# Mutations in a nanobody designed against EthD

The starting design was a 115-residue nanobody (VHH) modelled against a mostly helical patch of EthD, a bacterial ethyl tert-butyl ether degradation protein. All structures and binding outcomes described here were computed, and none was measured experimentally.

Target sequence: MIKLVMCVRRRPEMSRKEFQEYWRTHHGPLFQRFASAYKARRYVQSHTIDTPLNEDVRRSRGMSQEYDGVAEIWWESEEDFVDAISSAEGQRPRSVFLDDEAKFIDFSQSAAFFTQEHVLVKENG

Starting nanobody: QLQLVESGGGLVQAGGSMRLSCAASRNTTGDVVGWHRQAPGKQRELVAKILRGFAFYADSVKGRFTISRDNTKNTVYLQMNSLKVEDTAVYYCAAYDFVLLANYWGQGTQVTVSS

Residues are numbered sequentially along each chain, without an antibody numbering scheme. In CDR2, K49 formed a salt bridge with target D83 and a hydrogen bond to S86, while the binder's L51, F54 and F56 together covered target E78, E79 and V82. V32 of CDR1 rested on target S86. In CDR3, Y96 lay against target Q91, to which the binder's N103 was hydrogen-bonded. Binder F98 touched target I85 and made a backbone hydrogen bond to R94, and binder L101 reached target S95 and L98.

Each mutant was compared with the parent sequence, meaning the best design up to that point.

## K49->H

The K49->H mutant was predicted to bind the target worse. Lysine had paired with target D83 and hydrogen-bonded to S86, and the shorter, mostly neutral histidine probably could not do both. The mutant could not be placed reliably, so its own contacts were unknown.

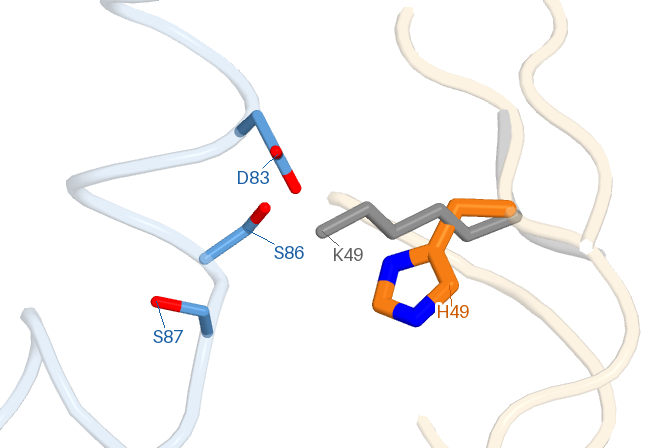
K49->H laid onto the parent's pose, with the old side chain gray, the new one orange, and target D83, S86 and S87 blue. Only one of the repeated predictions is pictured each time, with dashes for its possible hydrogen bonds; the description keeps to bonds found in a majority of the models.

## F98->E

The F98->E mutant showed poorer predicted binding. Phenylalanine had rested on target I85, with a backbone hydrogen bond to R94. No dependable pose emerged for the mutant, but a carboxylate would plausibly be a poor neighbour for the nonpolar isoleucine.

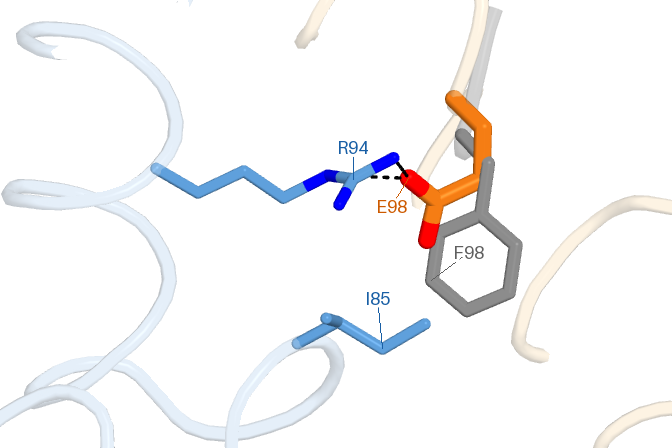
Binder mutation F98->E beside target I85 and R94.

## Y96->L

Y96->L in the binder was expected to leave affinity about the same, and it was not kept. Leucine lay against target Q91 as tyrosine had, and binder L101 gained a contact with target R94. An aromatic ring therefore seemed dispensable here, at least in the starting sequence.

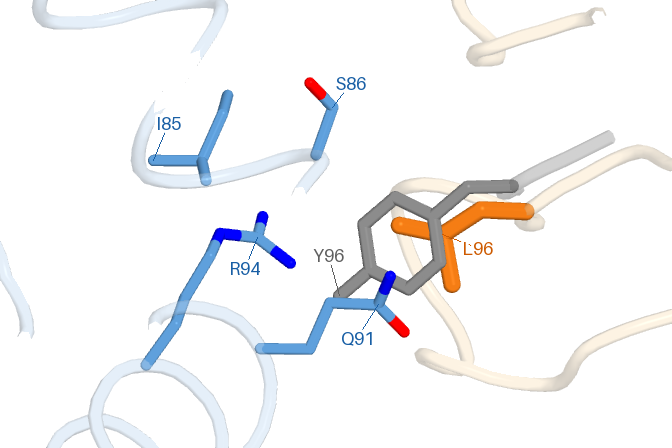
Y96->L with target I85, S86, Q91 and R94.

## G53->T and F56->I

Swapped into the parent sequence, G53->T and F56->I boosted predicted binding, and both were carried forward. Position 53 made no consistent target contact as either glycine or threonine. I56 kept the phenylalanine's contacts with target E79 and V82 and added D83, while binder Y96 now reached target S86. The branched side chain may have fitted the helix more closely, but threonine could also have influenced the loop, and neither mutation was tested alone.

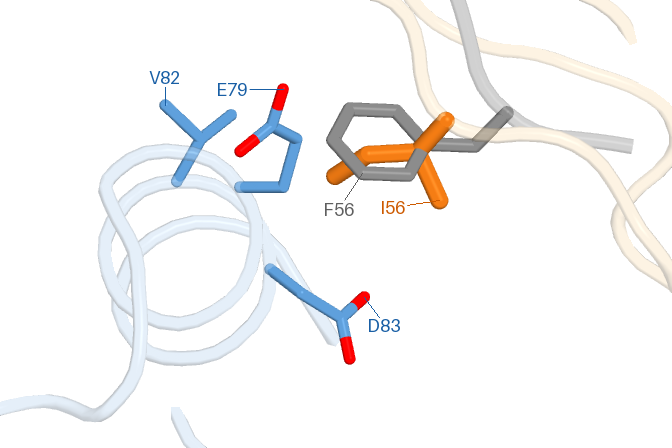
F56->I beside target E79, V82 and D83.

## F54->V

Here F54->V raised predicted binding and became part of the parent sequence. F54 had touched only target E78 in the parent, whereas valine met E78, E79 and V82. Binder Y96 also gained target I85, and the backbone hydrogen bond from binder F98 to target R94, seen in the starting design, returned. The smaller side chain may have let the nanobody settle closer to the helix.

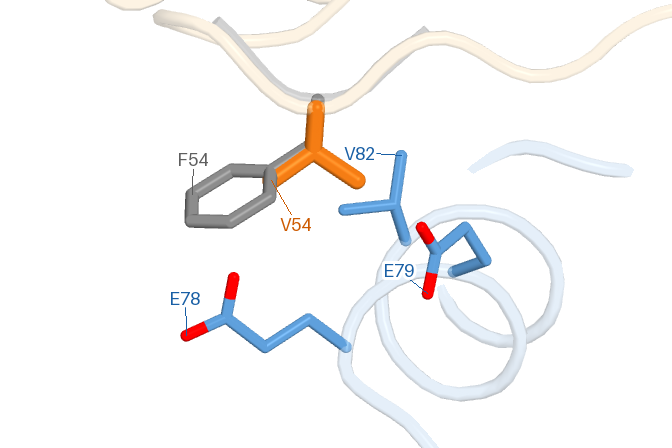
F54->V beside target E78, E79 and V82.

## I56->K

The I56->K mutant was predicted to bind far worse. Isoleucine had lain across target E79, V82 and D83, and the mutant's placement was uncertain. Although the neighbouring acids might seem to invite a positive charge, the result suggested that nonpolar coverage of target V82 mattered more.

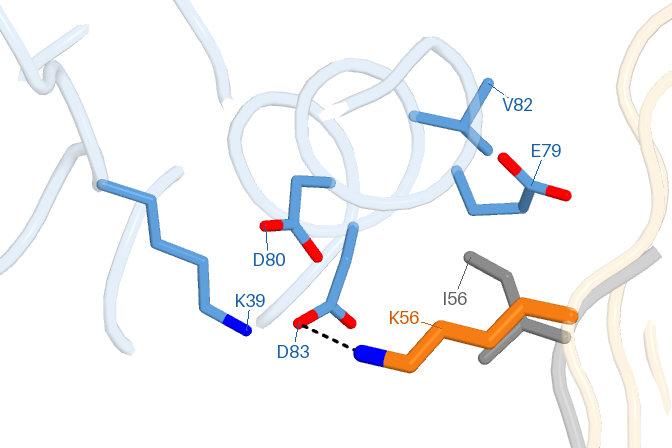
I56->K with target K39, E79, D80, V82 and D83.

## V32->Y and Y96->F

The mutant combining V32->Y and Y96->F showed much poorer computed binding. In the parent, V32 touched target S86, and Y96 touched target I85, S86 and Q91. A bulky tyrosine at binder position 32 may have crowded this shared surface, but there was no trustworthy pose to inspect, and this mutant alone could not separate the two mutations.

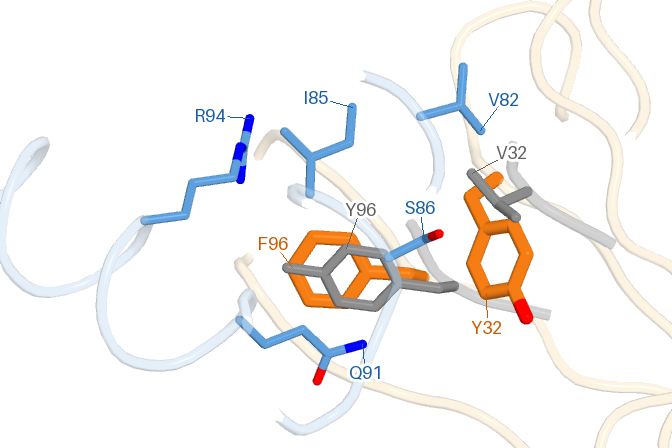
V32->Y and Y96->F with target V82, I85, S86, Q91 and R94.

## V54->Y and F98->D

V54->Y and F98->D together were expected to lower affinity sharply. Y54 hydrogen-bonded to target E78 but gave up the valine's contacts with E79 and V82. D98 formed a salt bridge with target R94, while the backbone hydrogen bond and the contact with I85 disappeared. Target S86 gained packing from binder K49 and lost it from binder Y96. The new polar interactions apparently did not repay the lost nonpolar ones, although each mutation's share was unresolved.

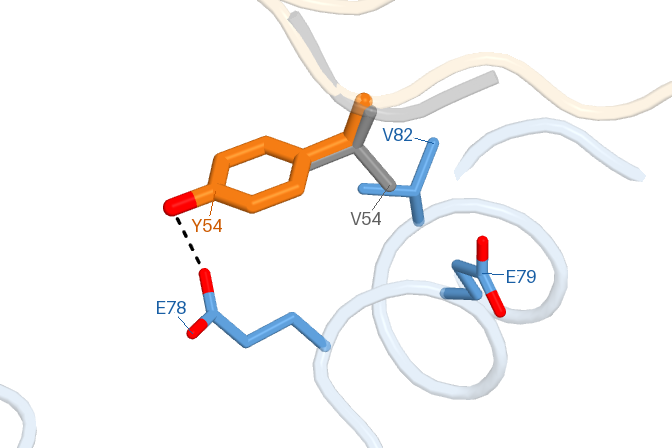
V54->Y beside target E78, E79 and V82.

## L51->I and L101->Y

Introduced into the parent sequence, L51->I and L101->Y severely impaired predicted binding. L51 had contacted target V82, and L101 target S95. Either the altered branching or the larger ring could have disturbed the fit, but without a reliable model of the complex the contacts offered no explanation.

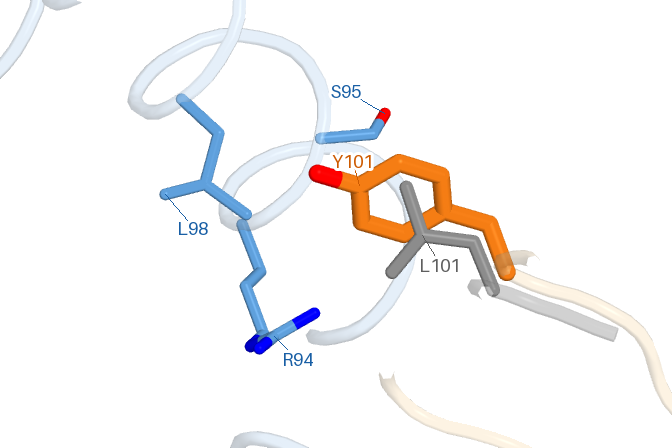
L101->Y beside target R94, S95 and L98.

## L100->E

Here L100->E kept predicted binding roughly steady, and the parent sequence was retained. Neither leucine nor glutamate engaged the target consistently, though the adjacent binder L101 picked up target L98. The charge was probably tolerated because this side chain lay outside the interface.

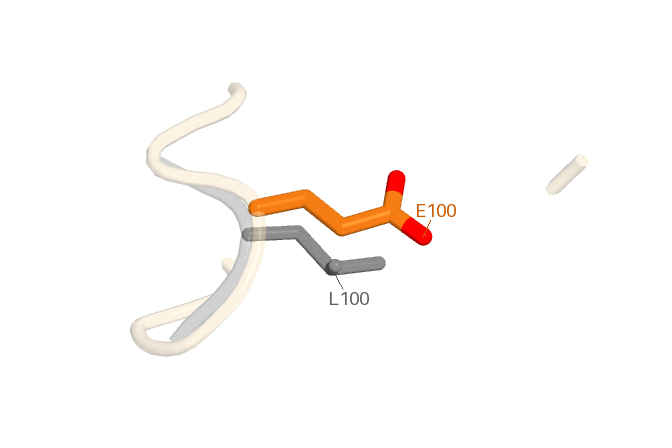
L100->E, with no target residue near enough to be drawn.

## I56->R

The I56->R mutant was predicted to bind the target far worse. As with lysine, no well-defined pose replaced the one in which isoleucine covered target E79, V82 and D83. The two results suggested that a long, charged side chain did not suit this position.

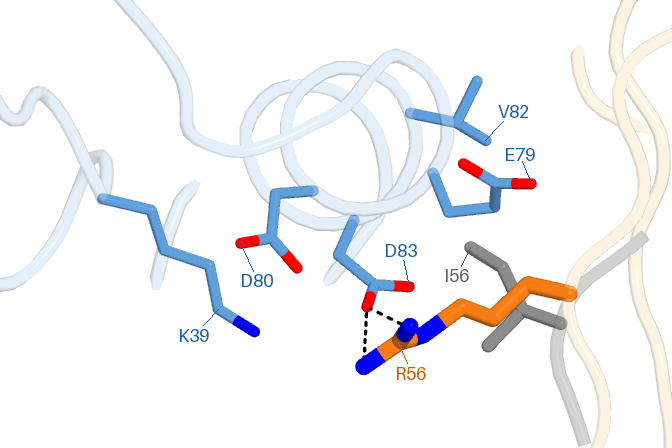
I56->R with target K39, E79, D80, V82 and D83.

## Y96->K

The Y96->K mutant showed much poorer predicted binding. Lysine still touched target S86 and Q91 but no longer reached I85. It formed a hydrogen bond to target Q91 while binder N103 lost its own, and binder L101 gained target R94. One hydrogen bond was thus merely exchanged for another, probably at the cost of partly burying a charge.

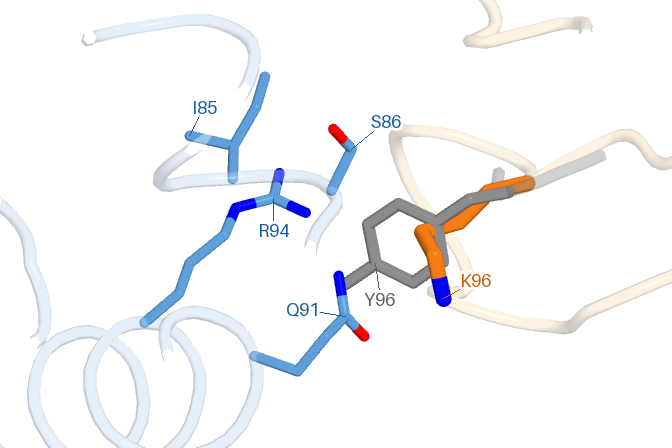
Y96->K with target I85, S86, Q91 and R94.

## V54->Y and L101->F

V54->Y and L101->F in the binder were expected to lower affinity. Y54 hydrogen-bonded to target E78 and kept V82 but lost E79. F101 spread over target R94, S95 and L98, where leucine had met only S95, and binder Y96 lost target I85. The wider footprint at position 101 did not yield a better design, though its separate effect remained unknown.

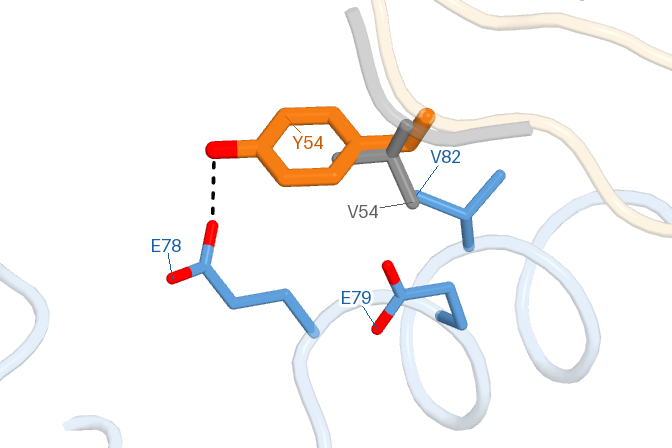
V54->Y with target E78, E79 and V82.

## A55->P

Placed in the parent sequence, A55->P greatly impaired modelled binding. Alanine and proline both only grazed target E79, yet in CDR3, Y96 lost target I85 and F98 lost its backbone hydrogen bond to target R94. Proline restricts the backbone and lacks an amide hydrogen, so it may have reshaped CDR2 and shifted how the whole nanobody sat.

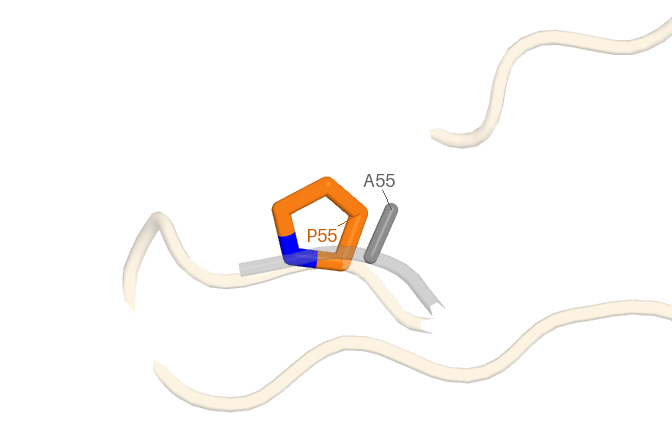
A55->P, with no target residue close enough to be shown.

## Y96->F

Here Y96->F lowered predicted binding. Phenylalanine retained target S86 and Q91 but lost I85. The contacts did not fully explain this, since leucine, which also lacks the hydroxyl, had been tolerated in the starting sequence. The decline was smaller than when V32->Y accompanied it, suggesting that the tyrosine at binder position 32 had done additional harm.

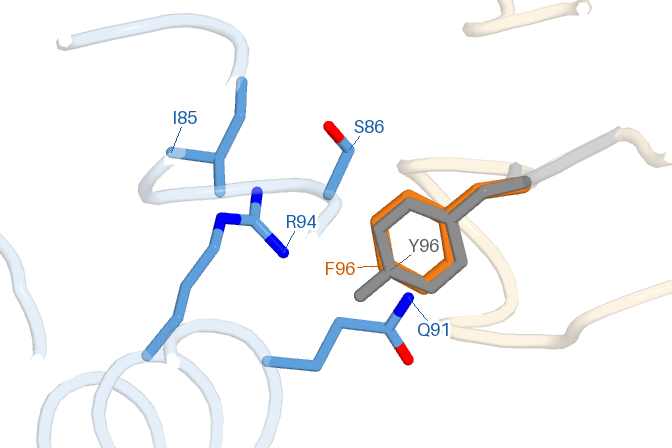
Y96->F with target I85, S86, Q91 and R94.

## F98->L

The F98->L mutant was predicted to bind far better and became the parent sequence. Leucine preserved the contacts with target I85 and R94, including the backbone hydrogen bond. Binder L101 gained target L98, while binder Y96 lost target I85. These modest shifts did not account for the size of the gain, but a smaller, still nonpolar side chain may have fitted more comfortably between the target's isoleucine and arginine.

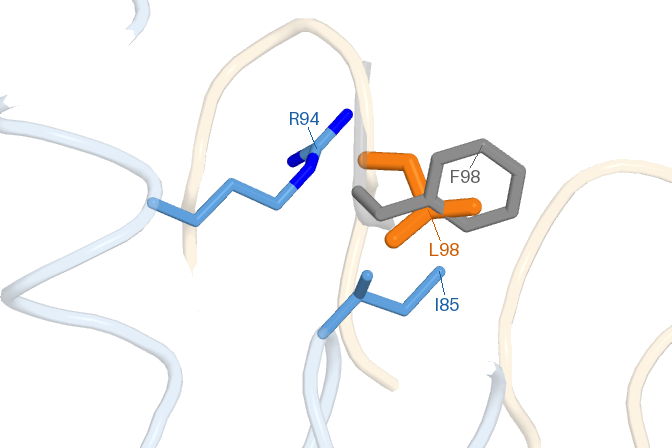
Binder mutation F98->L beside target I85 and R94.

## V54->Y

The V54->Y single mutant showed much poorer computed binding. Tyrosine again hydrogen-bonded to target E78 and touched V82, without the valine's contact with E79. It was thus unfavorable by itself in this parent, and had probably contributed to the decline of both earlier double mutants that contained it.

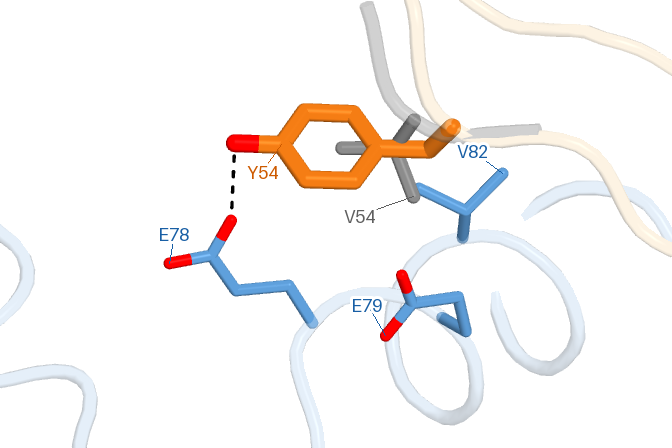
V54->Y next to target E78, E79 and V82.

## V54->H

V54->H in the binder was expected to reduce affinity greatly. Histidine hydrogen-bonded to both target E78 and E79 but lost V82, and binder L98 no longer packed against target R94. Phenylalanine, tyrosine and histidine had all fared worse than valine, which pointed to a preference for a compact aliphatic side chain over a ring.

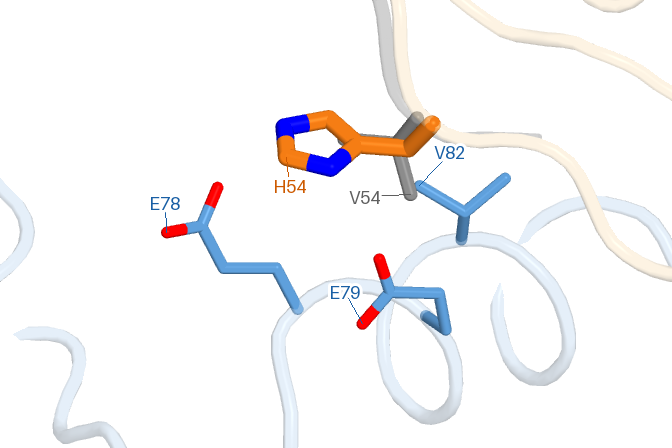
V54->H beside target E78, E79 and V82.

## L51->D and I56->R

Swapped into the parent sequence, L51->D and I56->R strongly impaired predicted binding. Both original side chains had rested on target V82, with isoleucine also spanning E79 and D83. The mutant could not be positioned with confidence, but surrounding that valine with charges was plausibly costly. Because I56->R alone had been very damaging in an earlier parent, the effect of L51->D could not be judged.

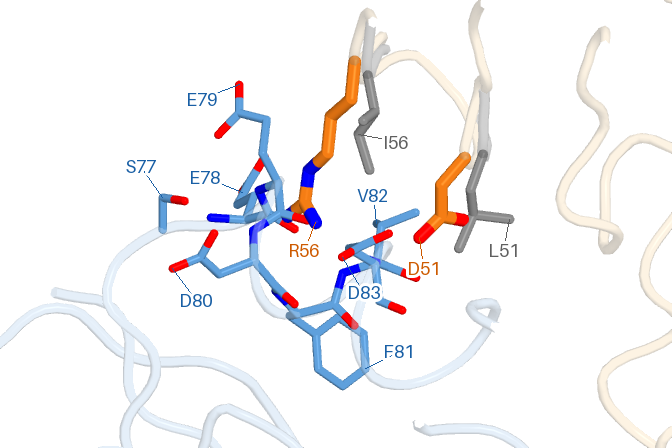
L51->D and I56->R laid onto the parent's pose, with target residues S77 through D83.

## The final design and what the target favors

The best design carried G53->T, F54->V, F56->I and F98->L. It was predicted to bind far better than the starting nanobody, and its interface was modelled with confidence.

Final sequence: QLQLVESGGGLVQAGGSMRLSCAASRNTTGDVVGWHRQAPGKQRELVAKILRTVAIYADSVKGRFTISRDNTKNTVYLQMNSLKVEDTAVYYCAAYDLVLLANYWGQGTQVTVSS

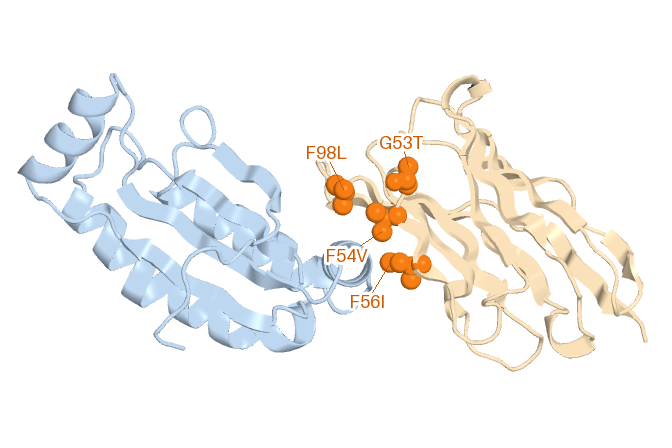
The whole final complex, with the target pale blue, the binder pale orange and the side chains that differ from the start as orange spheres.

The predictions favored small or medium aliphatic side chains around target V82 and I85. In CDR2, this meant L51, V54 and I56 gathered on target V82. In CDR3, it meant leucine at position 98, lying against target I85 and R94 with its backbone hydrogen bond intact.

Polar contacts complemented this nonpolar core. Lysine was preferred to histidine at binder position 49, where it engaged target D83 and S86. Binder position 96, against target S86 and Q91, favored tyrosine over phenylalanine or lysine, although leucine was tolerated in the starting sequence. The interface was completed by V32 on target S86, L101 on target S95 and L98, and N103 bonded to target Q91. These three binder residues, like L51, were never mutated alone, so their requirements were less certain. Binder position 100 accepted a charge.

The predictions argued against rings at binder position 54, proline at 55, positive charges at 56 or 96, acids at 98 and probably a bulky residue at 32. Although this face of EthD is rich in charged residues, a close nonpolar fit served predicted binding better than added hydrogen bonds or salt bridges.